The starting design is a 94-residue minibinder that rests mainly on its third and fourth helices against its target, an SRPBCC domain-containing protein from a Saprospiraceae bacterium.

Target sequence: MNLPEQIHKEIHIRATCWQVWKVLTDPVLMVEWMGDPEMHLSVEADWRVGGRILIRGHHHTWFENKGNVVVFQPPFRLIYNQLNTLSRLPGLPENYTSLDFQIFSESTESGMSLTIRNFPTDSIYRHYDFYWQGTLHYLKRLAEGLV

Starting design: GDGEKAERLKELLREFLRRNGIEAPADAFEGSEAADKLSAAYVDFIKKYDAGDPDAAFAPYQFRSALLLVILKNNIDISYRAYLAALRYVVRNR

Here is the predicted structure of the unmutated complex.
Amino acid sequence: MNLPEQIHKEIHIRATCWQVWKVLTDPVLMVEWMGDPEMHLSVEADWRVGGRILIRGHHHTWFENKGNVVVFQPPFRLIYNQLNTLSRLPGLPENYTSLDFQIFSESTESGMSLTIRNFPTDSIYRHYDFYWQGTLHYLKRLAEGLV
Amino acid sequence: GDGEKAERLKELLREFLRRNGIEAPADAFEGSEAADKLSAAYVDFIKKYDAGDPDAAFAPYQFRSALLLVILKNNIDISYRAYLAALRYVVRNR
Repeated sequence: MNLPEQIHKEIHIRATCWQVWKVLTDPVLMVEWMGDPEMHLSVEADWRVGGRILIRGHHHTWFENKGNVVVFQPPFRLIYNQLNTLSRLPGLPENYTSLDFQIFSESTESGMSLTIRNFPTDSIYRHYDFYWQGTLHYLKRLAEGLV
Repeated sequence: GDGEKAERLKELLREFLRRNGIEAPADAFEGSEAADKLSAAYVDFIKKYDAGDPDAAFAPYQFRSALLLVILKNNIDISYRAYLAALRYVVRNR
């Protein structure tokens, strides 16, 4: 099976780069756009290079996405990696998927791209592609609602 | 039995899609290797979940992945959040 090397999504957001950055990185706001209320999401993030980011939720059973911050350049760039503990993959660097968020100033508004790289299995690729197909839309809505 | 659980899954999936106005081929959940793997993964998960088996923590991953594959192979136009709701529906109403 030939998997694409990356997933790439782009959106326009009617909010400033700092407003988008706040929605992207504030754990209280992240739980609002990253999932539905039944997931009971929680986010713990140490926003510095090398800091841990932990996203927990519930869907039939409890799950955890563990990772580290790779780049933290407010308000323009956030890169972190993650591995879901239910994947049963060992916590080796090659098993972490990278999420690269870039925010661009467009006058008083913003553009955002998300590039996702490194998919250890077809299943992981399919889930990221499906999940992020619409998830940036919820982030956009929340950021625009803060304006 | 296992066959009854598999038939219940198909019934629930068709009902969920119908209730939510989501179109799918009538045979989306049967008659293919992907559909058979979905039924097997669901049955395995439900048996472990109902028994309180500690391995139930990992079984949802296989079940979720199998459903996603059936969705993709049948070009079912469903949002991620509706997909999560479908997964909840078929467990709650088993």

The binder's helix 3 runs past the target's loop residues His59, His60 and Thr61, and also meets Leu86, Ser87 and a helix bearing Arg126 and Phe130. Helix 4 reaches from Phe130 and Tyr131 across Met39 to the acidic Asp36 and Glu38. Every structure and outcome here is a computer prediction, and none is a laboratory measurement.

## Position 57

What does A57D do to the starting design?

It is predicted to weaken binding. The binder's Ala57, in helix 3, makes a backbone hydrogen bond to the target's Thr61. Asp57 loses that bond and only grazes Thr61 and Leu86, so it may bring a charge to the interface without a partner to offset it. The starting design remains the current lead.

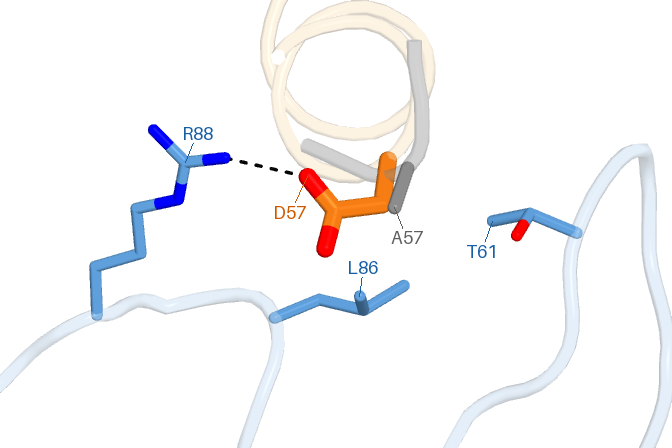
A57D beside the target's Thr61, Leu86 and Arg88, with the old side chain gray, the new one orange and target residues blue. Each close-up shows one of several predicted models, with close polar atoms joined by dashes; the discussion ignores those that don't recur across predictions.

## Position 80

How does Y80L fare?

Computed binding drops sharply, and the swap is discarded. The binder's Tyr80, in helix 4, rests against the target's Phe130 and Tyr131, whereas the leucine mutant has no reliable bound structure. Leucine is hydrophobic too, but probably lacks the reach and flat face that suit this aromatic patch.

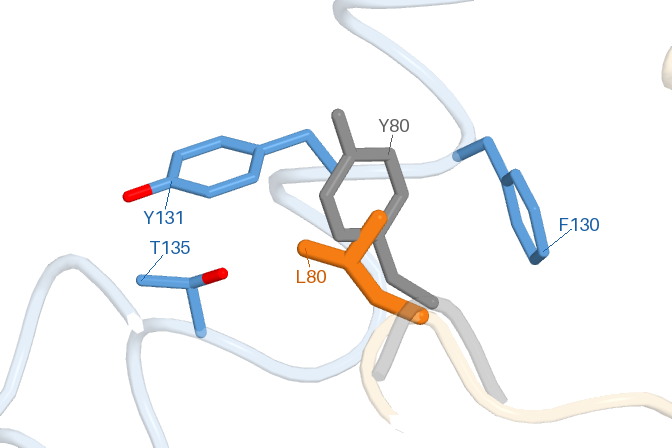
Y80L laid onto the earlier design's pose, near the target's Phe130, Tyr131 and Thr135.

## Isoleucine at 84

What happens with L84I?

The mutant ranks far worse and is set aside. The binder's Leu84, in helix 4, touches the target's Met39 and His59 and forms a backbone hydrogen bond to His59. Ile84 keeps only the side-on contact with His59, and the binder's Ala57 also loses its bond to the target's Thr61. Isoleucine branches right next to the backbone, which may fit this spot poorly.

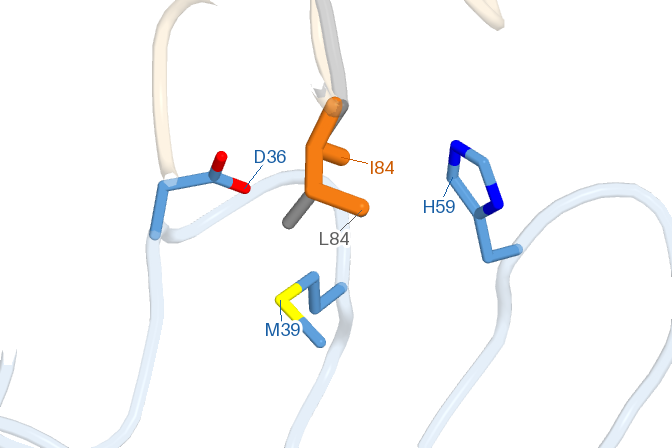
L84I with the target's Asp36, Met39 and His59.

## Positions 60, 81 and 91

What comes of P60I/R81F/V91F?

The trio underperforms badly in silico and is not kept. In the current lead, the binder's Pro60 skims the target's His60 and Thr61, Val91 touches His60, and Arg81 hydrogen-bonds to the backbone of the target's Trp33 and Gly35. Phenylalanine cannot supply those bonds, but with no dependable pose for the mutant, no single swap can be blamed.

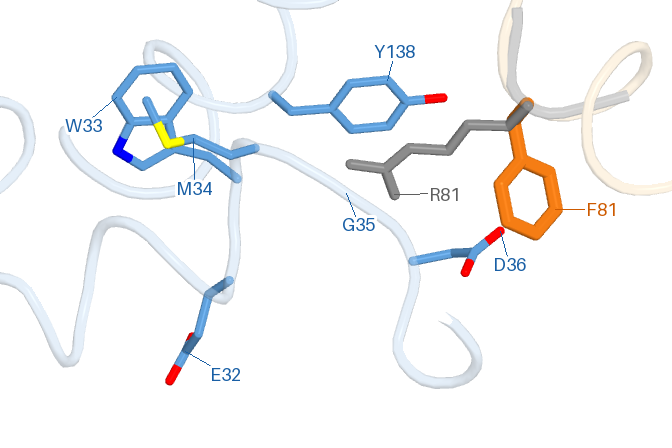
R81F laid onto the earlier design's pose, near the target's Glu32, Trp33, Met34, Gly35, Asp36 and Tyr138.

## Positions 45, 72 and 92

How does F45Y/L72F/R92F compare?

It is predicted to weaken binding greatly, so the current lead stands. The binder's Phe45, in helix 2, lies against the target's His60, Leu72 lies against Arg126, and Arg92 forms a salt bridge with Glu38. The mutant cannot be placed with confidence. Losing the charge pair and crowding Arg126 are both possible causes.

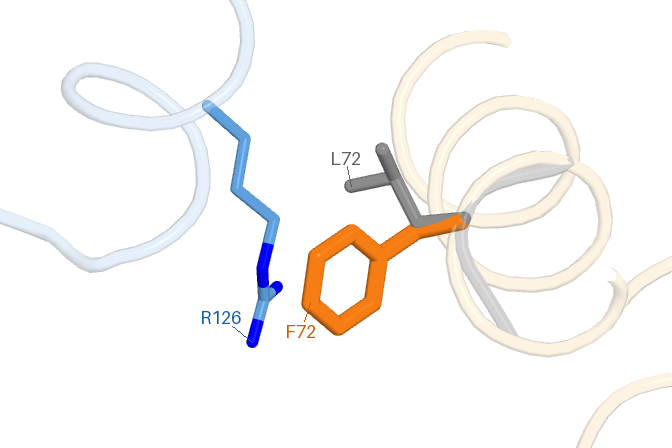
L72F laid onto the earlier design's pose, beside the target's Arg126.

## Methionine at 84

What does L84M do?

Computed binding goes up, and this mutant becomes the current lead. The binder's Met84 touches the target's Met39 and His59 and keeps the backbone hydrogen bond, just as leucine does, so the contacts do not explain the gain. A flexible, unbranched chain may simply settle here more easily than leucine, and much more easily than isoleucine.

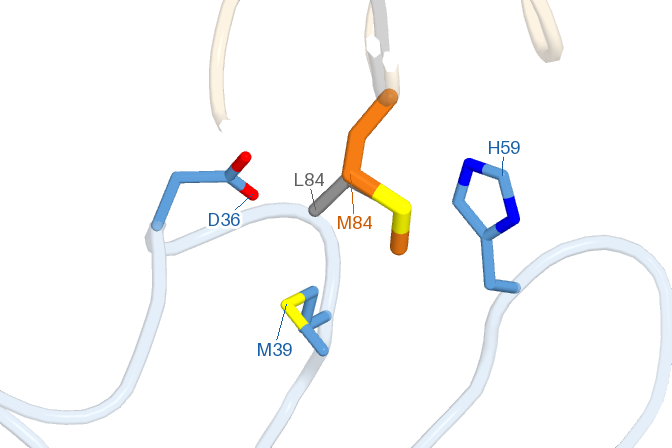
L84M with the target's Asp36, Met39 and His59.

## Positions 57, 58 and 65

Where does A57M/F58L/S65N land?

It ranks about level with the current lead and is not adopted. In the binder's helix 3, Leu58 covers the target's Leu86 and Arg88 as phenylalanine does, while Met57 and Asn65 give up the hydrogen bonds to Thr61 and Ser123. The binder's Arg64 newly touches the target's His127, and its own Arg88 trades a salt bridge with Glu38 for a hydrogen bond to His59. Gains and losses may cancel.

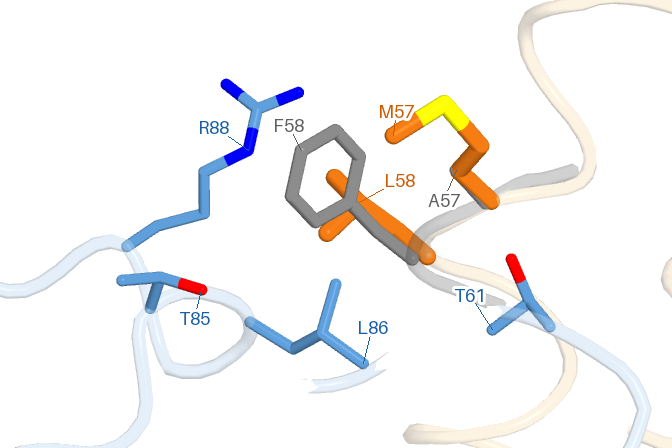
F58L and A57M near the target's Thr61, Thr85, Leu86 and Arg88.

## Position 88

What is the effect of R88W?

Predicted binding falls steeply, and arginine stays. In the current lead, the binder's Arg88 extends from helix 4 to form salt bridges with the target's Asp36 and Glu38 while leaning on His59. The tryptophan mutant yields no trustworthy pose. A bulky, neutral ring is probably a poor substitute for a flexible positive chain facing these acids.

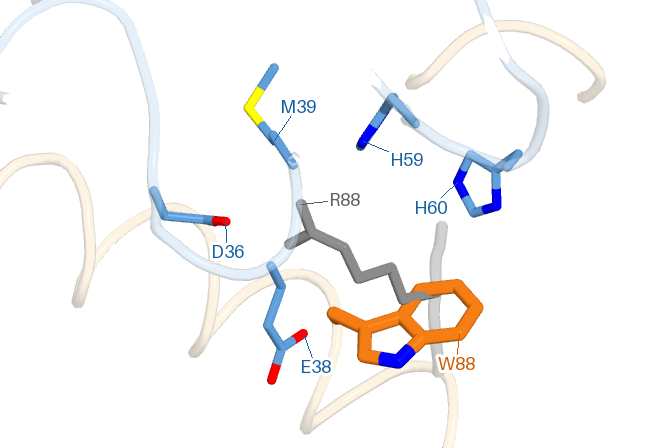
R88W with the target's Asp36, Glu38, Met39, His59 and His60.

## Positions 64, 78 and 81

What about R64P/I78Q/R81K?

This mutant ranks far worse, has no well-defined pose and is dropped. The binder's Arg64 hydrogen-bonds to the target's His59, the loop residue Ile78 brushes Phe130, and Arg81 bonds to the backbone of Trp33 and Gly35. Proline removes the Arg64 side chain and may distort helix 3, while lysine keeps the charge at 81 but has fewer hydrogen-bond donors. These effects cannot be separated.

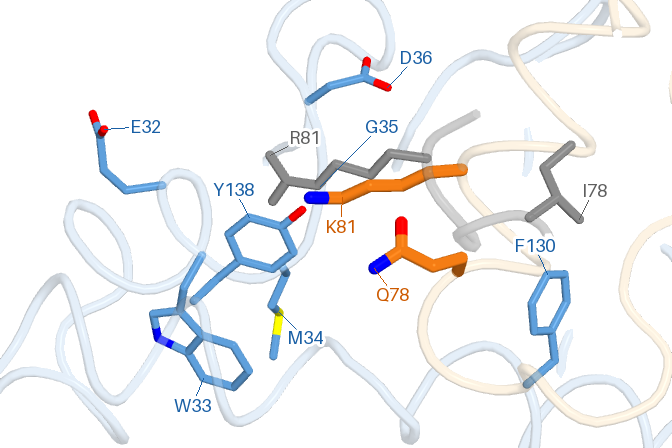
R81K and I78Q laid onto the earlier design's pose, near the target's Glu32 through Asp36, Phe130 and Tyr138.

## Position 57 with Met84

How does A57D fare now that the binder carries Met84?

It again underperforms in silico and is not taken up. As before, the backbone hydrogen bond to the target's Thr61 disappears, and Asp57 makes only glancing contact with Thr61 and Leu86. The binder's Arg88 also exchanges its salt bridge with the target's Glu38 for a hydrogen bond to His59.

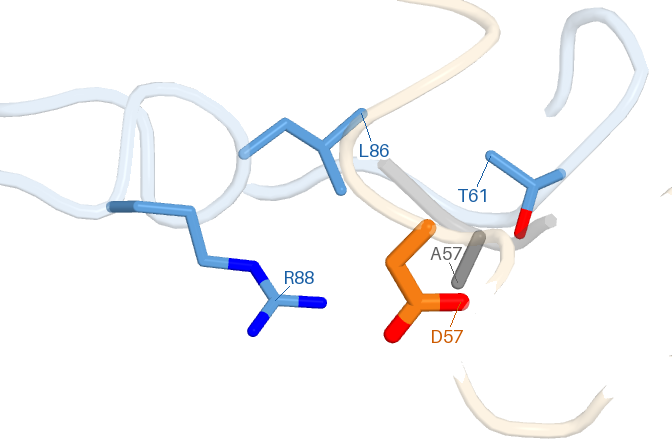
A57D beside the target's Thr61, Leu86 and Arg88.

## Position 1

What does G1S do?

Computed binding is essentially unchanged, and the current lead keeps its glycine. Neither glycine nor serine at the binder's N-terminus has a lasting contact with the target, which fits the neutral result.

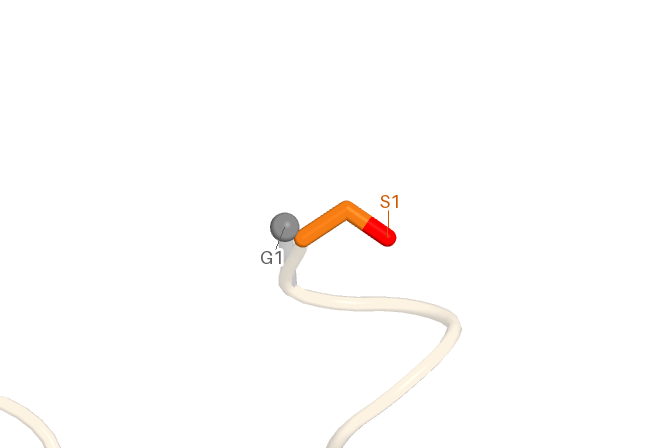
G1S, with no target residue close enough to be drawn.

## Positions 57, 60 and 82

What follows from A57D/P60Y/A82K?

The combination is predicted to strengthen binding greatly, and all three swaps join L84M in the current lead. Where the binder's Pro60 only skims the target's loop, Tyr60 hydrogen-bonds to His59 and lies against His59, His60 and Thr61. Asp57 loses alanine's backbone bond but now sits firmly against Thr61 and Leu86. Position 82 stays clear of the target.

Elsewhere, the binder's Asp55 gains a salt bridge with the target's Arg88, Tyr49 meets Thr61, and Ile78 settles on Phe130. Phe58 leaves the target's Leu86, Arg81 leaves Asp36, and Met84 loses its backbone bond to His59.

Tyr60 is a plausible contributor, since its ring and hydroxyl suit a histidine-rich loop, but no mutant tests it alone. A57D, unfavorable by itself, is at least tolerated in this company.

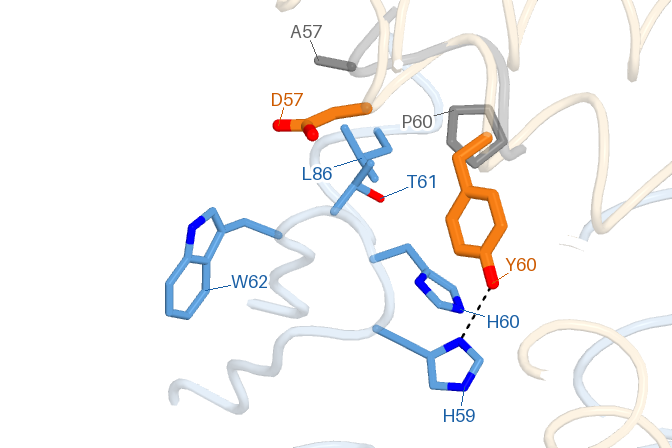
P60Y and A57D with the target's His59, His60, Thr61, Trp62 and Leu86.

## Positions 58, 60 and 88

How does F58H/Y60W/R88Q compare?

Computed binding goes down, so none of these swaps is carried forward. The binder's Trp60 covers the same loop as tyrosine but loses the hydrogen bond to the target's His59. Gln88 hydrogen-bonds to Glu38 and touches His60, giving up arginine's salt bridge with Asp36 and its bond to His59. His58 stays against the target's Arg88 and adds a bond to the backbone of Leu86.

The binder's Asp57 and Arg64 gain polar links to the target's Arg88 and His127, while Tyr49 and Ile78 slip off Thr61 and Phe130. The new contacts apparently fail to repay the losses.

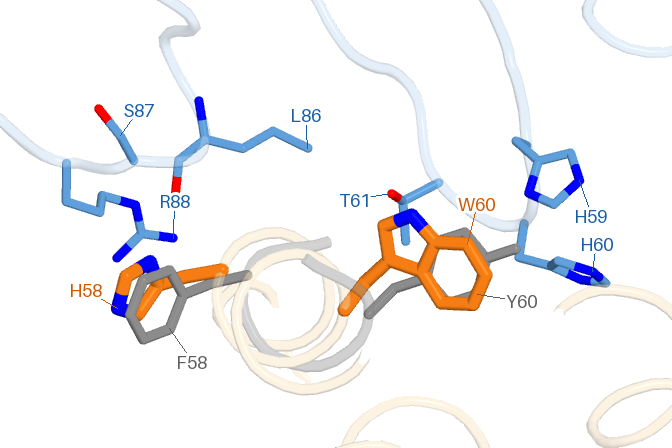
Y60W and F58H with the target's His59, His60, Thr61, Leu86, Ser87 and Arg88.

## Positions 57, 81 and 88

What does D57L/R81G/R88M bring?

It ranks far below the current lead and is discarded. The binder's Leu57 adds the target's Trp62 to its contacts with Thr61 and Leu86, and backbone bonds from Met84 and Leu87 to His59 and His60 return. However, Gly81 loses all of arginine's contacts, and Met88 touches His59 and His60 with no salt bridge to Asp36. The binder's Tyr60, Leu69 and Ile78 also lose contacts. Removing both arginines is a likely cause, though the swaps are not isolated.

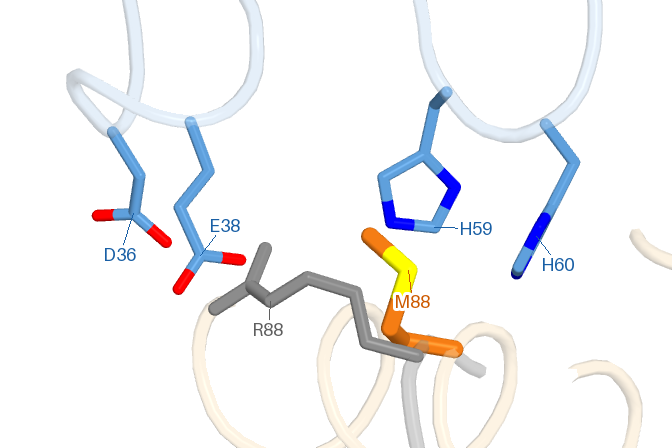
R88M with the target's Asp36, Glu38, His59 and His60.

## Positions 58, 80 and 87

What happens with F58R/Y80V/L87K?

The mutant underperforms heavily in silico, with no credible pose, and the current lead holds. The binder's Phe58 rests on the target's Arg88, Leu87 on His59, and Tyr80 among Met39, His127, Phe130 and Tyr131. Arg58 would face a like charge, Lys87 would make a hydrophobic contact polar, and Val80 would leave much of the aromatic patch uncovered. The last echoes Y80L, but any of them could contribute.

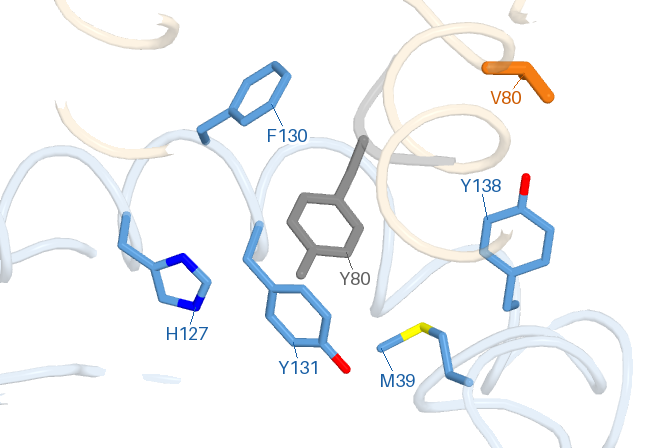
Y80V laid onto the earlier design's pose, near the target's Met39, His127, Phe130, Tyr131 and Tyr138.

## The overall result

The best design carries A57D/P60Y/A82K/L84M. It ranks far better than the start, and its interface is predicted with confidence.

Final design: GDGEKAERLKELLREFLRRNGIEAPADAFEGSEAADKLSAAYVDFIKKYDAGDPDADFAYYQFRSALLLVILKNNIDISYRKYMAALRYVVRNR

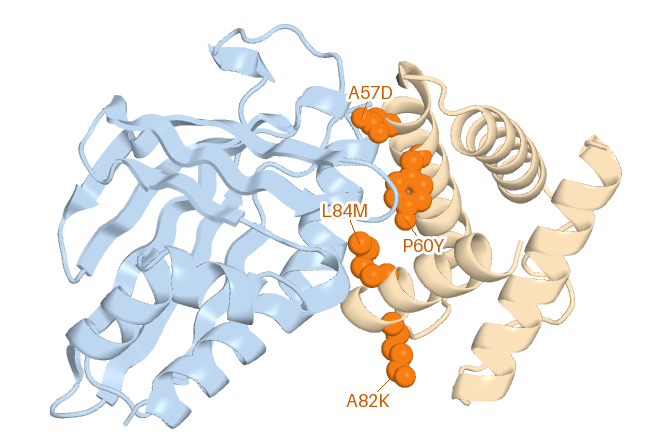
The final complex, with the target pale blue, the binder pale orange and the side chains that differ from the start as orange spheres.

## What this target wants

The clearest evidence comes from single swaps in the binder's helix 4. The predictions favor tyrosine's large ring at 80 against the target's Phe130 and Tyr131, flexible methionine at 84 against Met39 and His59, and arginine at 88 facing Asp36 and Glu38.

Combined swaps give weaker support for arginine at binder position 81, bonding to the target's backbone at Trp33 and Gly35, and arginine at 92, pairing with Glu38. They also favor a ring that can hydrogen-bond to the target's His59, supplied by Tyr60 in the company of Asp57 and Lys82. Around these, the final model places the binder's leucines 68, 69 and 72 along the target's Arg126, Tyr61 against Leu86, and Asp55 opposite Arg88.

The predictions argue against smaller aliphatic side chains at 80, isoleucine at 84, neutral replacements for the binder's Arg88, and aspartate at 57 on its own.